# Shaping a minibinder for the Gnk2-homologous domain of CRK39

The surface we are looking at is a set of β-strands bordered by loops. It exposes tyrosine and phenylalanine rings, several charged side chains and stretches of backbone. It belongs to the Gnk2-homologous domain of putative cysteine-rich receptor-like protein kinase 39 from Arabidopsis thaliana, and our 66-residue minibinder covers it with two helices and a trailing loop.

Here is the target: PSVRYQSPNSIEPSKNMTLFEQEWNAMANRTVESATEAETSSVLKYYSAEKAEFTEFPNVYMLMQCTPDITSQDCKTCLGECVTLFKEQVWGRQGGEVYRPSCFFRWDLYAF

And here is the starting binder: SKKELAKAYKEAWEKSAEVLEKLNNGDPTVNPKIYKRARRRAYRAAARYFKAVGQDVIVPVDDLDD

Predicted complex (target, then binder):
Amino acid sequence: PSVRYQSPNSIEPSKNMTLFEQEWNAMANRTVESATEAETSSVLKYYSAEKAEFTEFPNVYMLMQCTPDITSQDCKTCLGECVTLFKEQVWGRQGGEVYRPSCFFRWDLYAF
Amino acid sequence: SKKELAKAYKEAWEKSAEVLEKLNNGDPTVNPKIYKRARRRAYRAAARYFKAVGQDVIVPVDDLDD
């Protein structure tokens, strides 16, 4: 697993982490689908950048990309594993990056 | 060509991910400077590829909170 942390800061204990995780998971799923959209007969394999307003966080940003040599399904799998790795290893941090040989996931509470 | 840029992107990205994994596992053949160089090359290769295919992407910055 190749997790790189970008933020030294953790989400404040006063925040509703159950709600945050629900909103974060929904955003992550949306971002994976956008990066791997079936209609990408276009030149845009594989990239999505998303911004969202969460209940307790006014700005959440996610970026997902895959190298162009893999299938859409392989990209979905690679990015999904990035999300899982972040959640398993460093959940609670305000942001981070996961690098894999075929894909990349980054998110933060500020624009990057 | 787009095919050459796609190949360069894949190769640089794969190398950067490999170096990071070695660094995280304590491999003595790599260090943070080697990883930073590989990462910069990978970001540059990705940016060149996406620009060639008509996408002005937000390239991850090497800006870390201290």

Every complex we discuss is a model, and every binding outcome is predicted from such models rather than measured. We compare each design with the template, meaning the best binder so far, and carry its mutations forward only if it improves on that template.

## The helices and the adjoining loop

We begin with W13H and V61K. Binder Trp13, in the first helix, lies against target Thr67 and Phe104 and hydrogen bonds to the backbone of Arg100 and Cys103. Val61, in the binder's loop, has no lasting partner.

The calculation strongly favors this design, and it becomes the template. His13 keeps those contacts, reaches target Tyr99 and adds a hydrogen bond to the backbone of Pro101, while Lys61 only grazes target Phe112. A compact polar ring probably suits this backbone better than a bulky indole, although we cannot separate the two mutations.

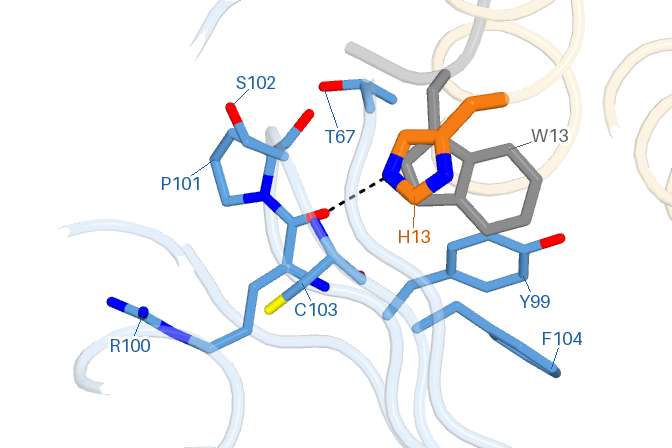
W13H, with the old side chain in gray, the new one in orange, and target Thr67 and Tyr99 through Phe104 in blue. Only one of the repeated predictions is pictured each time, with dashes for its possible hydrogen bonds; a bond that most other predictions lack is treated as absent in the text.

Now take Y9Q with F50D. Binder Tyr9 covers target Cys66, Thr67 and Pro68 and hydrogen bonds to the Cys66 backbone. Phe50, in the second helix, rests on target Tyr46 and Tyr47.

Predicted binding is much weaker. Gln9 and Asp50 hardly reach the target, so the likely cost is the surface that the two rings buried.

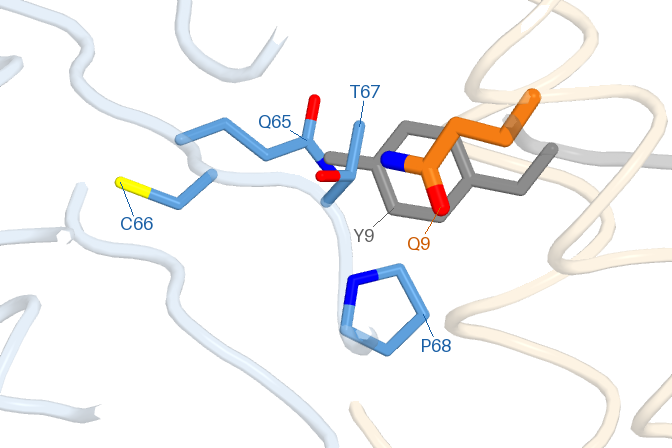
Y9Q beside target Gln65, Cys66, Thr67 and Pro68.

L23M and V57R change two aliphatic residues: binder Leu23 touches target Tyr5, and binder Val57 touches target Tyr47.

The calculation disfavors the pair. Arg57 stays on Tyr47 and hydrogen bonds to target Gln65, but Met23 has no steady contact. The salt bridge to target Arg106 also passes from binder Asp62 to Asp63, so a rearranged loop may contribute.

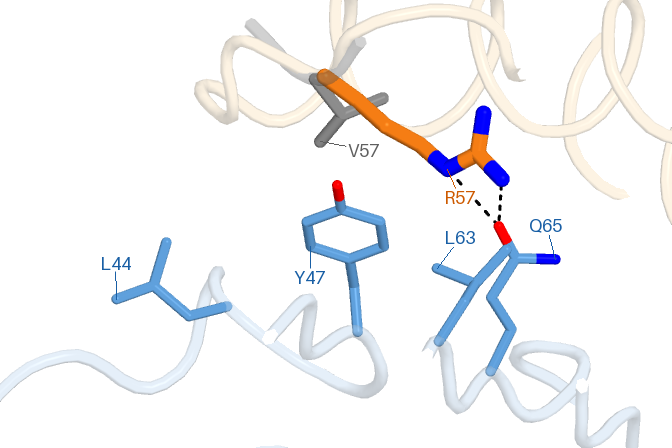
V57R among target Leu44, Tyr47, Leu63 and Gln65.

What about L23H with R39D? Binder Leu23 again starts on target Tyr5. Arg39, in the second helix, forms a salt bridge with target Glu97 but sits near the positive charge of target Arg106.

This design is strongly disfavored by the calculation. His23 finds no partner, while Asp39 pairs with target Arg4 and hydrogen bonds to Tyr99. Those gains apparently fail to repay the losses, which include the Glu97 bridge and the bonds from binder Lys10 and His13 to target Pro101.

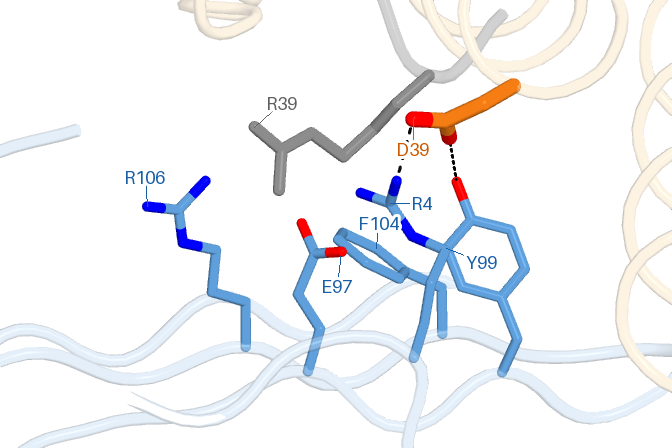
R39D with target Arg4, Glu97, Tyr99, Phe104 and Arg106.

Next come H13E and F50V. Binder His13 bonds to the target backbone at Arg100, Pro101 and Cys103, and binder Phe50 leans on target Tyr46 and Tyr47.

Predicted binding is far weaker, and the model cannot place the binder reliably, so we have no new contacts to read. Plausibly glutamate, which normally cannot donate a side-chain hydrogen bond, suits this backbone poorly, and valine is too short to replace a ring.

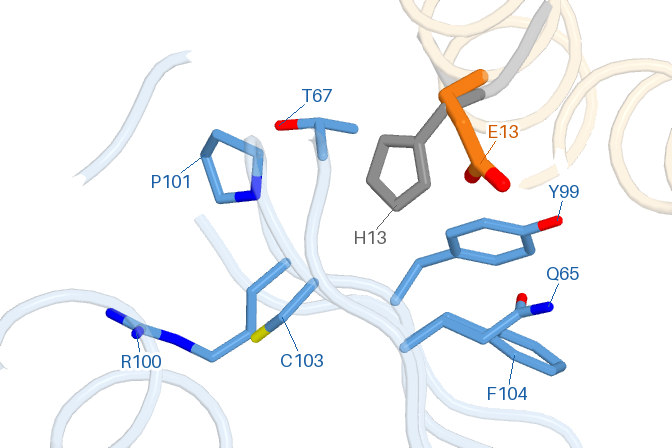
H13E laid onto the template's pose, near target Thr67, Arg100, Pro101, Cys103 and Phe104.

H13W with P60D puts tryptophan back at that same backbone site and replaces a binder proline that sits on target Phe112.

The calculation disfavors this by a wide margin. Trp13 packs against the target but hydrogen bonds only to its Arg100 backbone, and Asp60 lets go of Phe112. This fits a preference for histidine, though losing the proline may matter too.

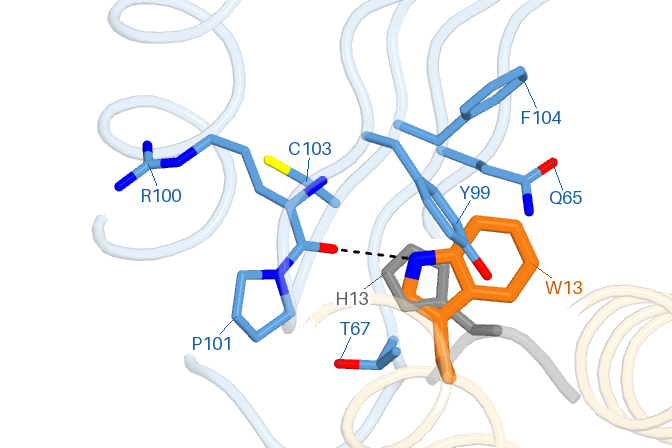
H13W with target Thr67, Tyr99, Arg100, Pro101, Cys103 and Phe104.

Y43A and F50Y both fall in the second helix. Binder Tyr43 contacts target Leu63 and Phe104 and hydrogen bonds to Arg106, while binder Phe50 meets target Tyr46 and Tyr47.

Here predicted binding is weaker. Tyr50 keeps its aromatic neighbors and adds hydrogen bonds to the target backbone at Tyr46 and Cys66, but Ala43 is out of contact. The space left by the missing ring probably outweighs the added bonds.

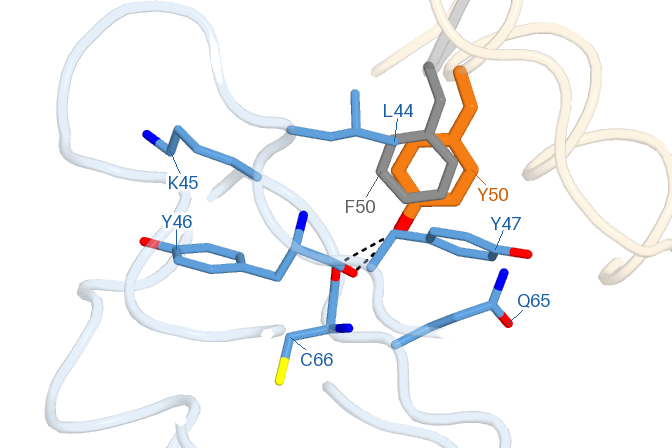
F50Y beside target Leu44 through Tyr47, Gln65 and Cys66.

## The trailing loop and the target's termini

Consider A6G with K61R. Both binder residues make only light contact, Ala6 with target Pro68 and Lys61 with target Phe112.

The design is disfavored by the calculation. Yet Arg61 lies against target Tyr110 and Phe112 and hydrogen bonds to the Ala111 backbone, and Gly6 still brushes Pro68. These contacts do not explain the result. Glycine may loosen the first helix, where His13 loses its bond to target Pro101.

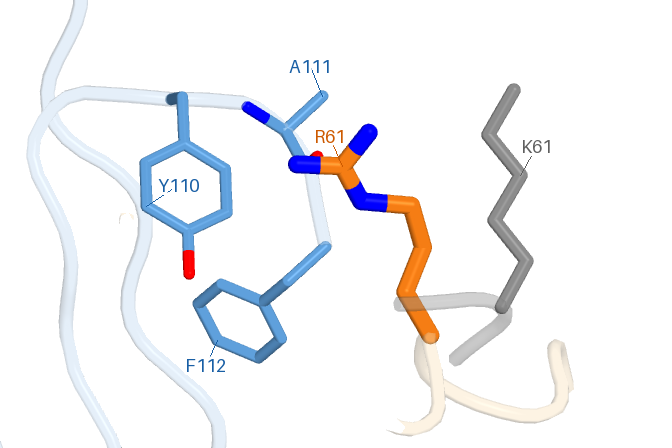
K61R next to target Tyr110, Ala111 and Phe112.

V57L and D62W both sit in the binder's loop. Val57 rests on target Tyr47. Asp62 forms a salt bridge with target Arg106, touches Phe112 and lies near the like charge of Asp108.

Predicted binding is much weaker, and no dependable pose emerges. A large indole may be hard to accommodate in place of aspartate, but that is conjecture.

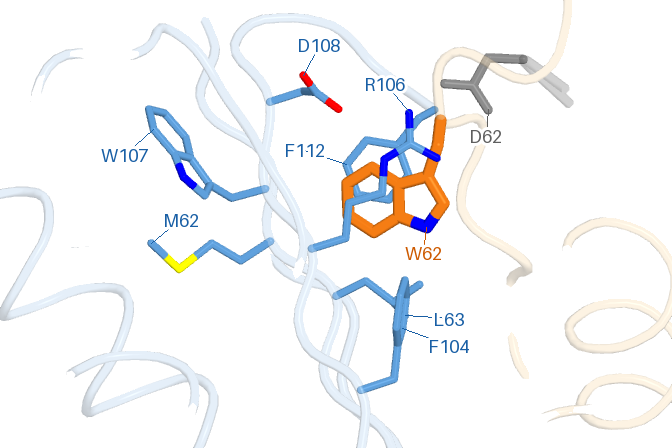
D62W laid onto the template's pose, with target Phe104, Arg106, Trp107, Asp108 and Phe112.

## The helices across the strands

Y35E comes with I58M. Binder Tyr35 contacts target Tyr5, Glu97 and Tyr99 and hydrogen bonds to Glu97. Binder Ile58 just skims target Tyr47.

The calculation strongly disfavors this combination. The backbone of Met58 bonds to Tyr47, but Glu35 manages only a faint contact with target Arg4. Removing a ring and putting an acid near target Glu97 is a likely reason.

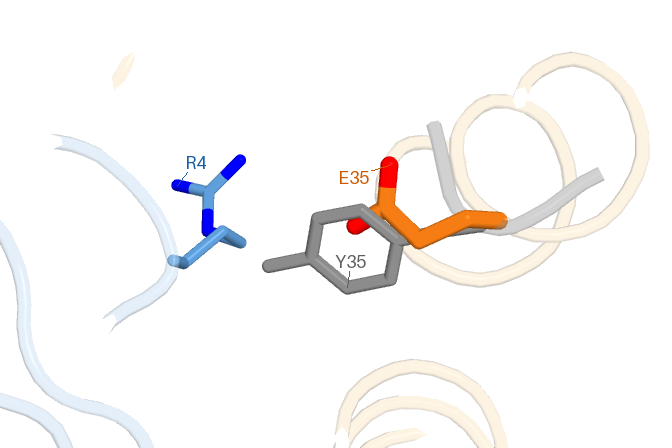
Y35E and target Arg4, with the old binder laid onto the new pose.

Y9F and Y43F each remove a hydroxyl. In the template, binder Tyr9 hydrogen bonds to the backbone of target Cys66, and binder Tyr43 to target Arg106.

Predicted binding is about the same, so the template stays. Both bonds disappear and the pose shifts, but Phe9 still covers target Cys66 through Pro68, and Phe43 meets target Gln65, Tyr99 and Phe104. The rings seem to matter more than their hydroxyls.

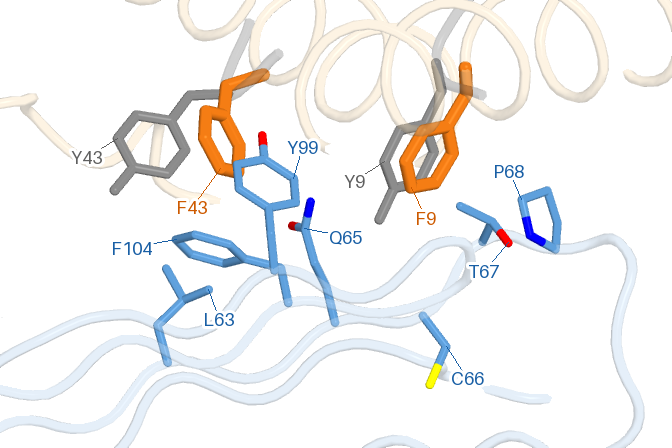
Y9F and Y43F with target Leu63, Gln65 through Pro68, Tyr99 and Phe104.

K36T and V57E alter binder Lys36, which lies on target Tyr5, and binder Val57, which lies on target Tyr47.

The calculation has no real preference, and we keep the template. Thr36 leaves the interface, Glu57 scarcely reaches target Val43, and binder Asp62 loses its bridge to target Arg106. These contacts therefore look dispensable, which cautions us against blaming them for earlier results.

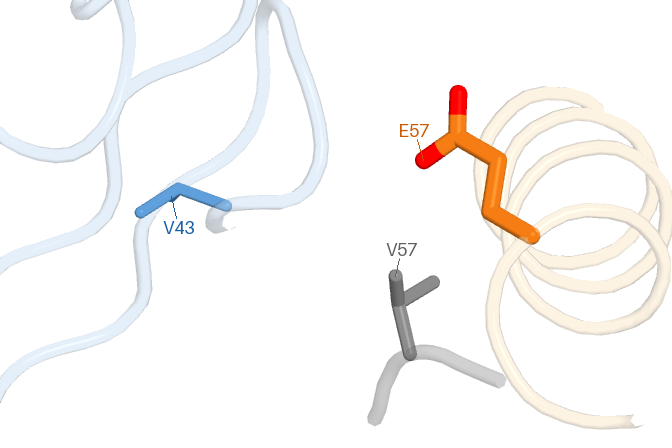
V57E and target Val43, with the old binder laid onto the new pose.

Now we have P32K and A42M, both in the second helix. Binder Pro32 makes glancing contact with target Tyr5, as Ala42 does with target Tyr99.

Predicted binding is stronger, and both mutations join His13 and Lys61 in the template. Lys32 remains marginal, whereas Met42 settles against target Tyr99 and Phe104, and binder Tyr35 gains a hydrogen bond to Tyr99. The long, flexible methionine probably fills space that alanine left open, though it is not tested alone.

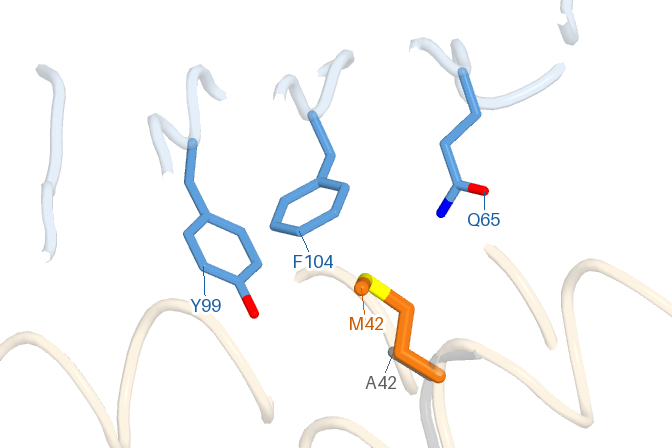
A42M with target Gln65, Tyr99 and Phe104.

## The binder's tail

I58M and D66L change two lightly engaged binder residues, Ile58 near target Tyr47 and the terminal Asp66 near target Tyr5.

Predicted binding is essentially unchanged, and neither mutation is kept. Met58 still only skims Tyr47, Leu66 brushes target Tyr110, and binder Asp65 loses its bonds to target Tyr5 and Ser7. Since I58M is tolerated here, Y35E looks the likelier cause of the earlier drop.

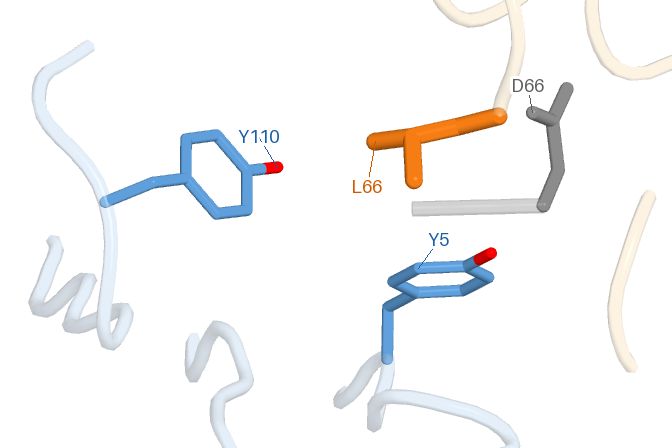
D66L with target Tyr5 and Tyr110.

## Around target Pro68 and Phe104

Y9I and M42I place an isoleucine in each helix. Binder Tyr9 spans target Cys66 through Pro68, and binder Met42 touches target Tyr99 and Phe104.

This design is heavily disfavored by the calculation. Ile9 loses Cys66, Ile42 loses Phe104, and binder Lys10 and His13 both release the backbone of target Pro101. A short, branched side chain probably lacks the reach needed at one or both sites.

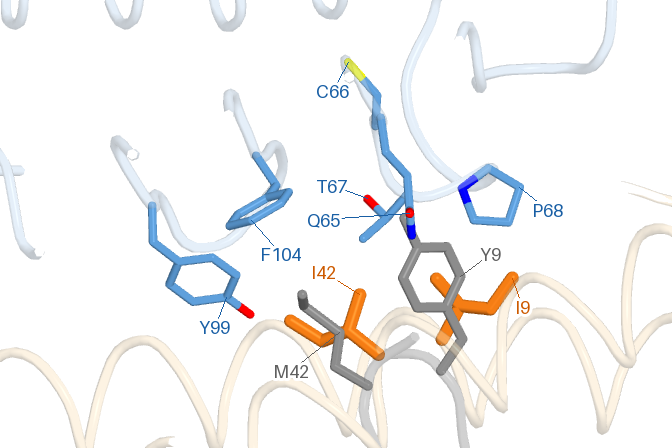
Y9I and M42I with target Gln65 through Pro68, Tyr99 and Phe104.

Y9W and K10R change neighbors in the first helix. Binder Tyr9 covers the same patch as before. Binder Lys10 forms a salt bridge with target Asp69 and hydrogen bonds to Thr67, Ser102 and the Pro101 backbone.

The calculation rates this about level with the template, which we retain. Trp9 gives up the backbone bond but spreads over target Gln65 through Pro68, and Arg10 reproduces lysine's polar contacts. An aromatic ring and a positive hydrogen-bond donor appear to be enough here.

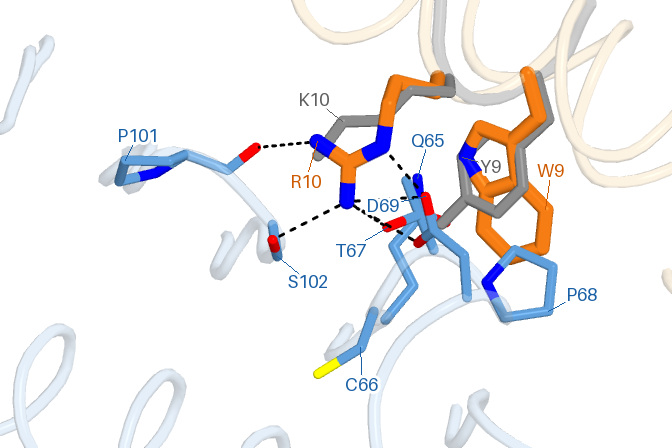
K10R and Y9W with target Gln65 through Asp69, Pro101 and Ser102.

## The whole interface

The best design overall carries W13H, P32K, A42M and V61K, and its predicted binding is much stronger than the starting binder's, with a confidently modelled interface.

Its sequence is: SKKELAKAYKEAHEKSAEVLEKLNNGDPTVNKKIYKRARRRMYRAAARYFKAVGQDVIVPKDDLDD

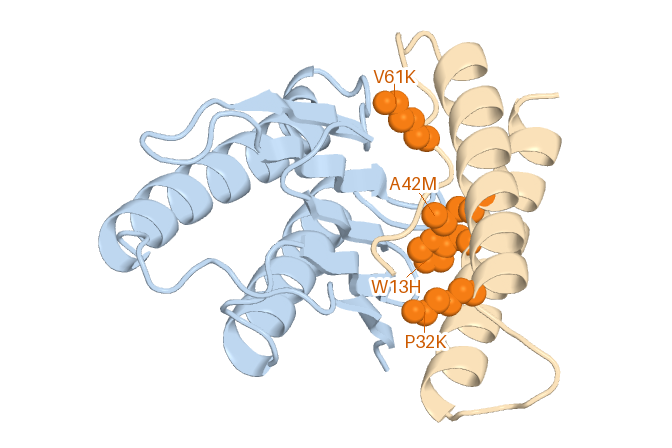
The final complex, with the target in pale blue, the binder in pale orange and the side chains that differ from the start as orange spheres.

So what does this target want? Because the mutations come in pairs, our answers for single positions are inferences. On the binder's first helix, the predictions favor an aromatic ring at 9 over target Pro68, lysine or arginine at 10 facing target Asp69, and histidine at 13 against the target backbone around Arg100 and Pro101.

On the second helix, they favor Tyr35 and Arg39 facing target Glu97, methionine at 42 reaching target Tyr99 and Phe104, tyrosine or phenylalanine at 43, and an aromatic ring at 50 against target Tyr46 and Tyr47. The loop tolerates some change at 57, 58 and 66, while its Pro60, on target Phe112, looks worth keeping.

The predictions argue against shrinking the binder's rings at 9, 43 and 50, placing acids at 13, 35, 39 or 50, and possibly using glycine at 6 or tryptophan at 62. They also suggest that a new hydrogen bond may not repay the loss of a well-seated side chain.